The target is a cold-shock protein from Enterococcus, a member of a family of small proteins that bind single-stranded nucleic acids. The binder is a nanobody (VHH).

Target sequence: MEGTVKSFNEKGGYGFLVNDHKQDMFVYQEDIVLPLDKVLLVGQRVSYEVVTNQKGQQKAIHVKVIN

Starting nanobody: EVQLLESGGGEVQPGGSLRLSCAASGFTISDYYLSWYRQAPGKQREWVSTINRRGDTAYAESVKGRFTISRDNAKNTLYLQMSSLRAEDTAVYYCAARESRRIGGGYRQRWGKVYWGQGTLVTVKP

The site centres on target residues Y28 to V39, where acidic E30 and D31 lead into a hydrophobic stretch from I32 to L36. The target's E10 to G13 segment and its K59, H62 and K64 form the edges. Numbering is sequential along each chain and follows no antibody scheme.

All structures and binding outcomes here are predictions, with no affinity measurements behind them. Each round mutates the working design, meaning the best nanobody so far, and is compared with it. Mutated residues always belong to the binder, and their contact partners to the target.

## Round 1: D56S

D56 in CDR2 lies against target V33 and H62 and hydrogen-bonds to the histidine. Serine is predicted to be neutral, and the working design stays as it is. S56 loses V33 but keeps the H62 bond, which suggests that this contact needs no negative charge.

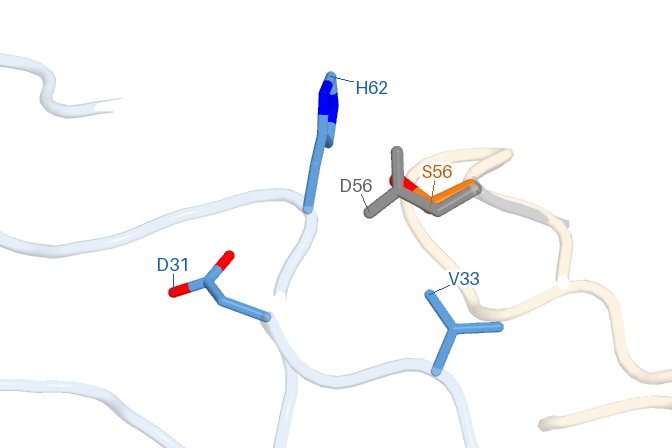
D56S beside target D31, V33 and H62, with the old side chain gray, the new one orange and target residues blue. In every panel, a dashed line is a polar contact in that particular model; the text goes by what most predictions agree on, which may be fewer bonds.

## Round 2: R102Y, W111R

In CDR3, R102 touches target Y28 and forms a salt bridge with E30, close to the like charge of K59, while W111 rests on Q29. The pair comes out far ahead in the prediction and becomes the working design.

Y102 hydrogen-bonds to the E10 backbone and covers K11, G12, G13 and Q29, and R111 bonds to the L36 backbone. These backbone bonds and relief from K59 may all help, but neither mutation is tested alone.

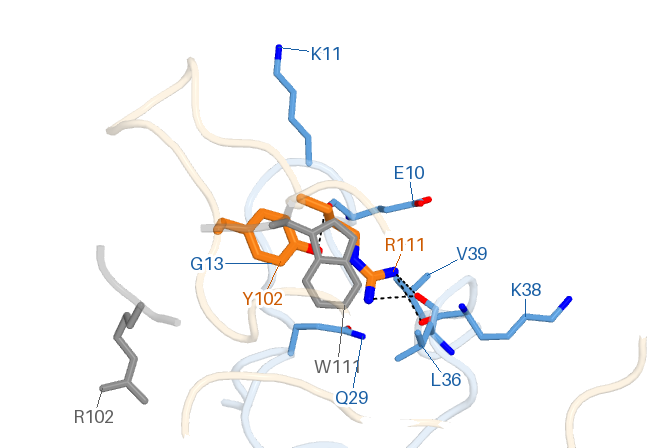
R102Y and W111R near target E10, K11, Q29 and L36, with the old binder laid onto the new pose.

## Round 3: Y33V, Y102R

Y33 in CDR1 bonds to the backbone of target Q29 and E30 and touches L36, while Y102 covers the E10 to G13 segment. The variant underperforms in silico and is dropped. V33 reaches only L36 and R102 finds no stable partner, so either loss could be responsible.

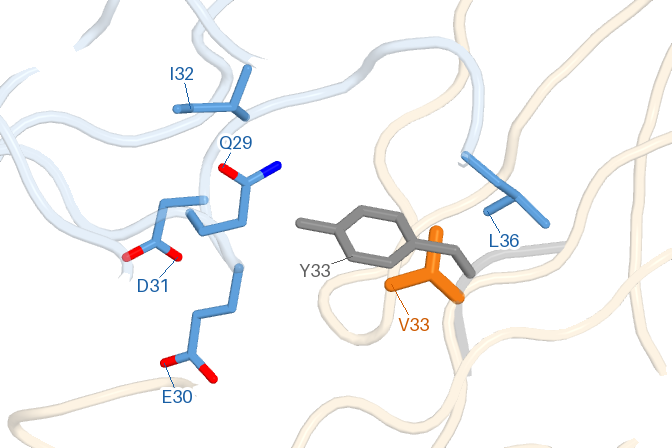
Y33V with target Q29, E30 and L36.

## Round 4: R101Y

R101 in CDR3 only grazes target E30. With tyrosine here, the variant scores far below the working design. Y101 takes over the E10 backbone bond and the G13 contact from binder Y102, which also loses G12. The two rings appear to compete for one patch.

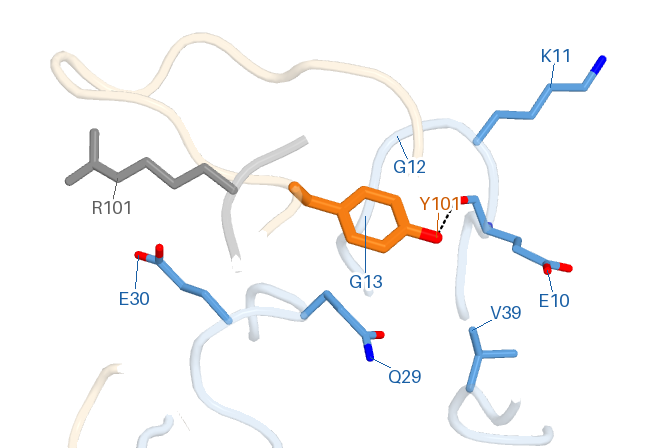
R101Y with target E10, G13, Q29 and E30.

## Round 5: R54K

R54 in CDR2 forms a salt bridge with target D31 and lies along I61 and H62. Lysine is predicted to be strongly deleterious, so arginine stays.

K54 pairs with both E30 and D31 but leaves I61 and H62. Binder N52 also loses V33, and binder Y102 loses its E10 bond. In this background, the added salt bridge apparently cannot offset those losses.

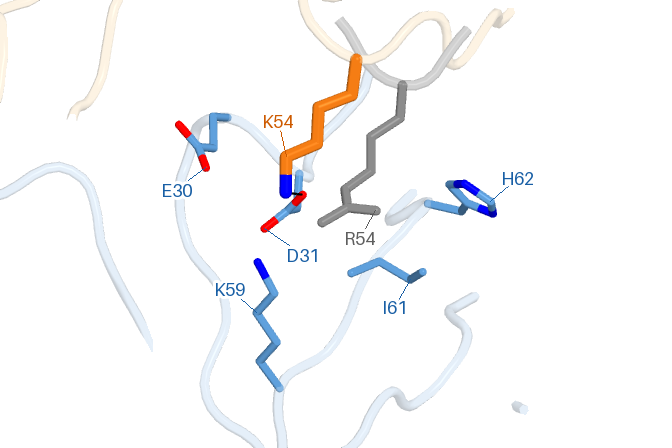
R54K among target E30, D31, I61 and H62.

## Round 6: Y33E, R98S, Y102R, Q109I

All four original residues hydrogen-bond to target backbone: Y33 at Q29 and E30, R98 at L36, Y102 at E10 and Q109 at G12. The combination falls far behind in the prediction. No reliable complex emerges, so blaming lost backbone bonds, or a new acid near target E30, is only inference.

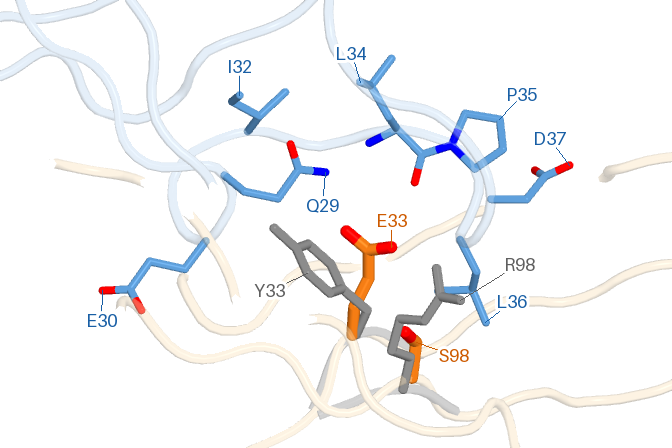
Y33E and R98S near target Q29, E30 and L36, with the variant laid onto the earlier pose.

## Round 7: Y33S, R54Y, Y102D, R111Y

Y33, Y102 and R111 bond to target backbone around Q29, E10 and L36 respectively, and R54 pairs with D31. This set scores below the working design and is not kept.

S33 hardly reaches the target, and Y54 keeps the packing without the salt bridge. D102 moves to Y28 and Y111 to K11. Trading polar bonds for simple packing probably costs more than the contacts gained elsewhere return.

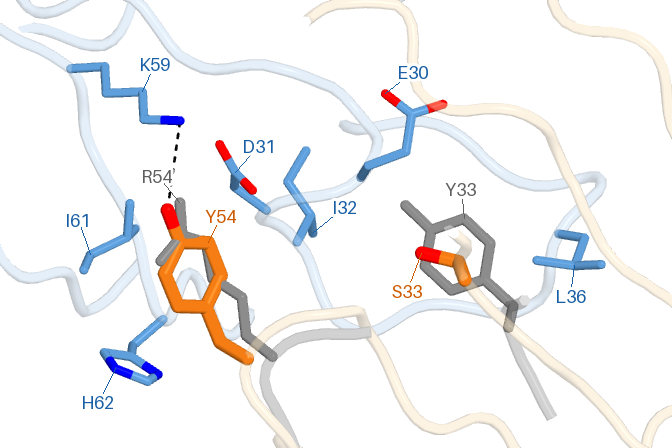
R54Y and Y33S with target E30, D31, L36, I61 and H62.

## Round 8: Y102F, R110K

Y102 bonds to the target E10 backbone, whereas R110, also in CDR3, has no lasting contact. The pair underperforms badly in silico. Lacking the hydroxyl, F102 loses the bond and keeps only G13 and Q29. That is the likelier cause, since K110 also stays off the target, although the two effects are not separated.

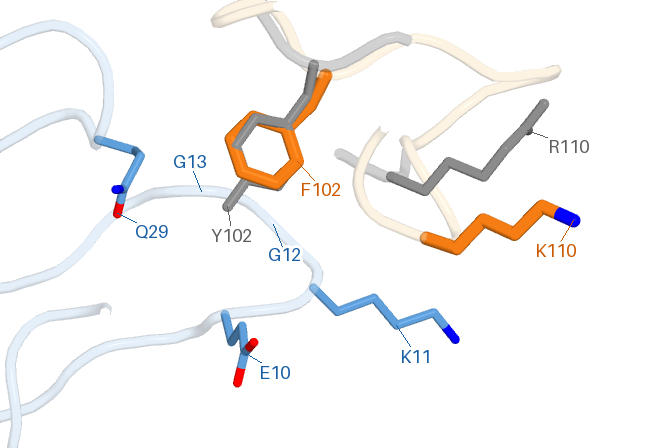
Y102F and R110K with target E10 to G13 and Q29.

## Round 9: N52F, R54M

N52 in CDR2 bonds to the target I32 backbone and touches V33, near the salt bridge from R54 to D31. The prediction puts this variant far behind, and its placement on the target is uncertain. Neither hydrophobic side chain can make the original polar bond, which may explain the result.

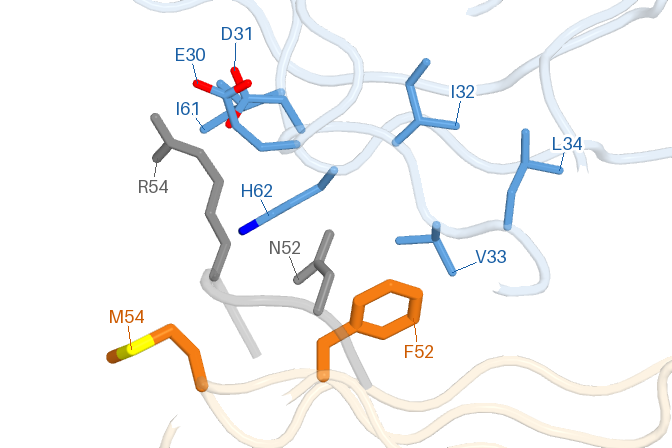
N52F and R54M near target D31, I32 and V33.

## Round 10: S35W, D56N, Y102H, R110K

S35 in CDR1 sits against target L36, D56 bonds to H62, Y102 covers E10 to G13, and R110 has no regular partner. Together the mutations are predicted to be strongly deleterious. The complex cannot be modelled with confidence. Tryptophan might crowd L36, but no single cause can be assigned.

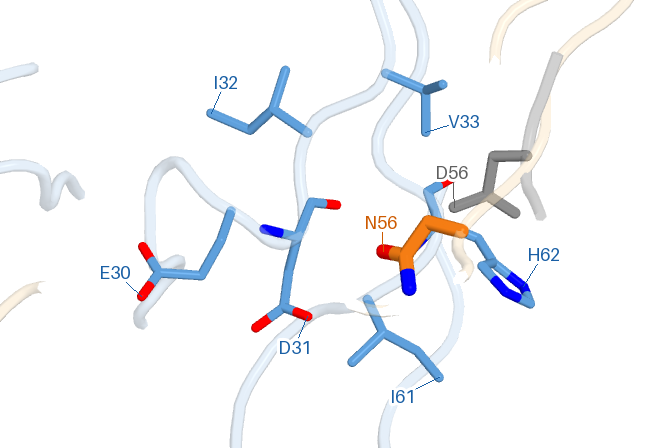
D56N near target V33, I61 and H62.

## Round 11: R98S, R111G

Both CDR3 arginines hydrogen-bond to the backbone of target L36, and R98 also packs against that residue. Shortening them leaves the variant scoring far below the working design, with no dependable pose. Serine and glycine presumably lack the reach to hold this part of the loop.

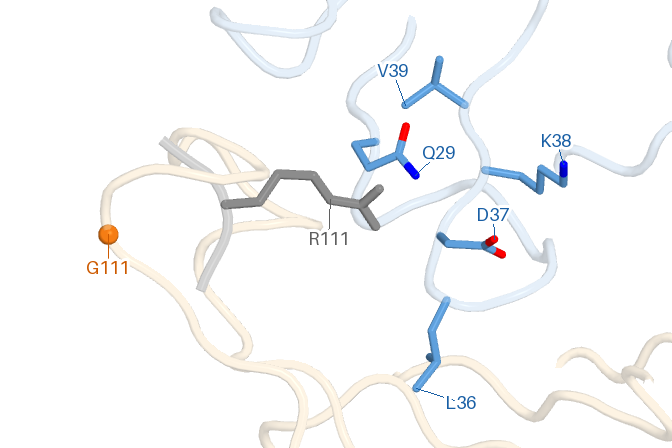
R111G near target L36, D37 and K38, with the variant laid onto the earlier pose.

## Round 12: V114I

V114, late in CDR3, just brushes target L36. Isoleucine outperforms it in silico and joins R102Y and W111R in the working design. I114 packs against both L36 and D37, so its extra carbon probably fills a small gap.

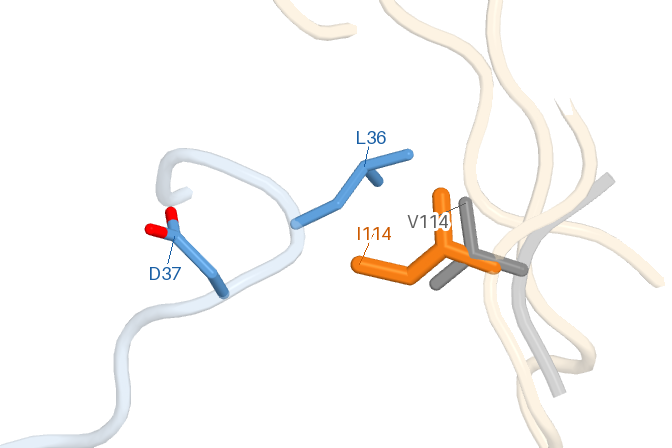
V114I beside target L36 and D37.

## Round 13: Y33A, S35L, R53Q, A96L

Y33 and S35 contact target L36, and A96 touches it lightly. Y33 also bonds to the Q29 and E30 backbone, while R53 forms a salt bridge with E30. The variant comes out far behind in the prediction and is dropped. With no trustworthy pose, lost polar bonds and crowding around L36 remain guesses.

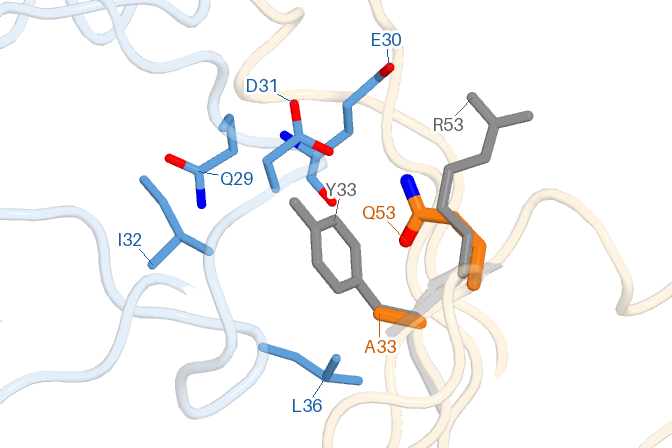
Y33A and R53Q near target Q29, E30 and L36, with the variant laid onto the earlier pose.

## Round 14: R54K, S100Y, Y102R, Y107T

R54 pairs with target D31, and Y102 covers E10 to G13. In CDR3, S100 and Y107 only skim E30 and K11 respectively. The combination is predicted to be beneficial, and all four mutations enter the working design.

Y100 rests on Q29, and R102 bonds to the G12 and G13 backbone while forming a salt bridge with E30. K54 keeps the D31 bridge, T107 grazes G12, and binder Q109 picks up the E10 backbone.

R54K is deleterious alone in round 5, and R102 finds no partner in round 3, so context seems to matter. Y100 may help position the arginine, though this round isolates no mutation.

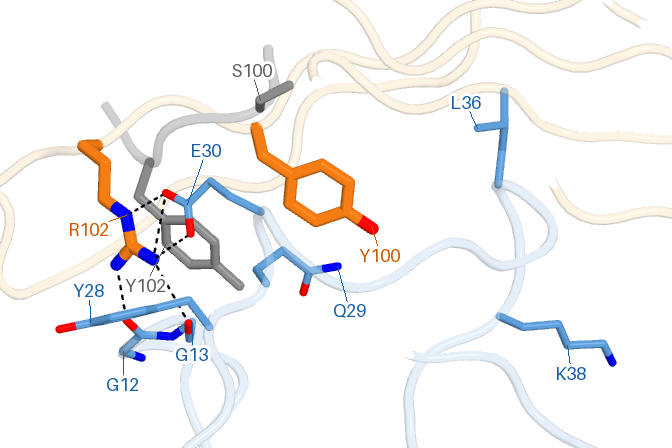
Y102R and S100Y with target G12, G13, Q29 and E30.

## Round 15: Y100D

The ring of Y100 lies on target Q29. Aspartate underperforms by a wide margin in silico, so tyrosine stays. D100 makes no stable contact, and binder R102 and Q109 lose backbone bonds to the E10 to G13 segment. This fits a supporting role for the ring, although repulsion from target E30 could also contribute.

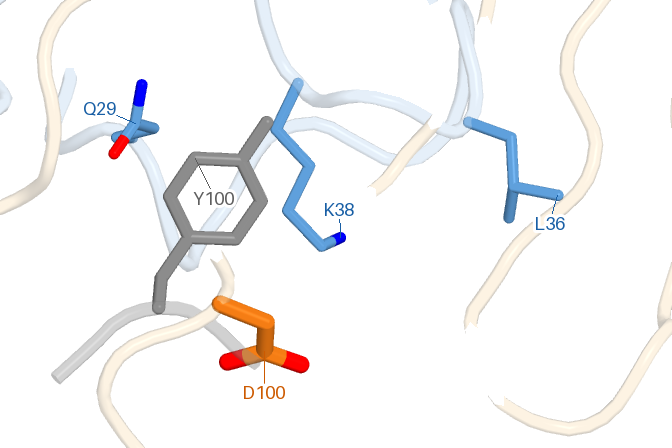
Y100D with target Q29, L36 and K38.

## Round 16: T57F

T57 in CDR2 hydrogen-bonds through its own backbone to target K64. The phenylalanine variant scores far below the working design and is not kept. The K64 bond disappears, and binder D56 loses V33. The bulky ring may shift the local backbone, breaking a bond that involves no binder side chain.

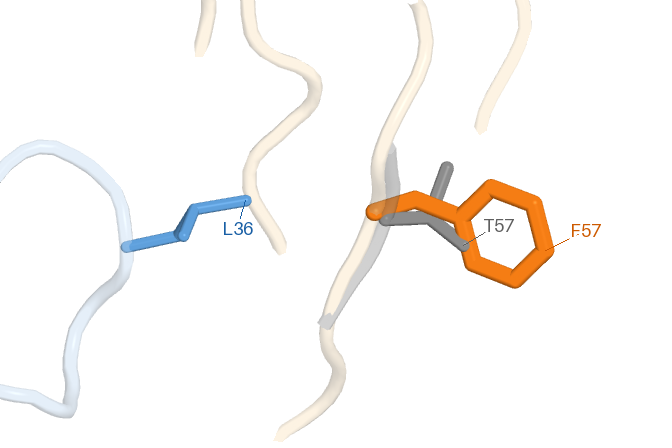
T57F and target L36, with the old binder laid onto the new pose.

## The resulting design

The best design overall is that of round 14, which comes out far ahead of the start in the prediction and has a confidently modelled interface. It carries R54K, S100Y, Y107T, W111R and V114I, with position 102 back at its starting arginine.

Final sequence: EVQLLESGGGEVQPGGSLRLSCAASGFTISDYYLSWYRQAPGKQREWVSTINRKGDTAYAESVKGRFTISRDNAKNTLYLQMSSLRAEDTAVYYCAAREYRRIGGGTRQRRGKIYWGQGTLVTVKP

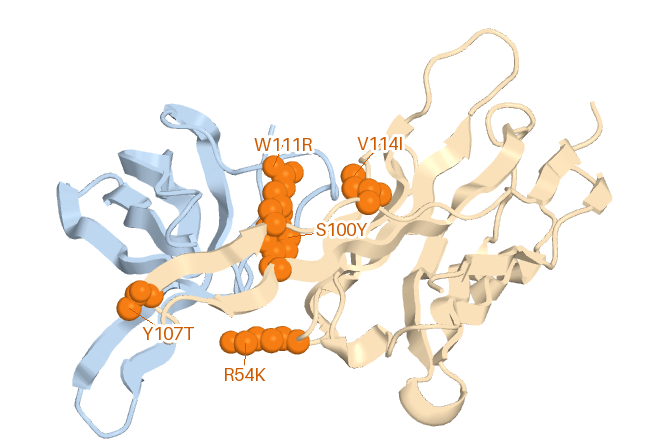
The final complex, with the target pale blue, the binder pale orange and side chains that differ from the start as orange spheres.

## What this target wants from a binder

The predictions favor a binder that packs around the target's hydrophobic loop and hydrogen-bonds to its exposed backbone. Target L36 is central: binder S35, R98 and I114 pack against it, while Y37, R98 and R111 bond to its backbone. Isoleucine suits position 114 better than valine. Binder Y33, T50 and N52 add backbone bonds along the loop, and W47 covers target P35, although none of these four is tested alone.

At the edges, the favored designs keep a positive residue at 54 for target D31, a small polar residue at 56 for H62, and threonine at 57 for K64. They hold the target's E10 to G13 segment with either Y102, or R102 accompanied by Y100.

The predictions argue against aspartate at 100, phenylalanine at 57 and a second tyrosine at 101 beside Y102. They also disfavor combinations that remove backbone-bonding side chains or add bulk at 35. Even a conservative swap needs checking in context, since lysine at 54 fares well only alongside the CDR3 mutations of round 14.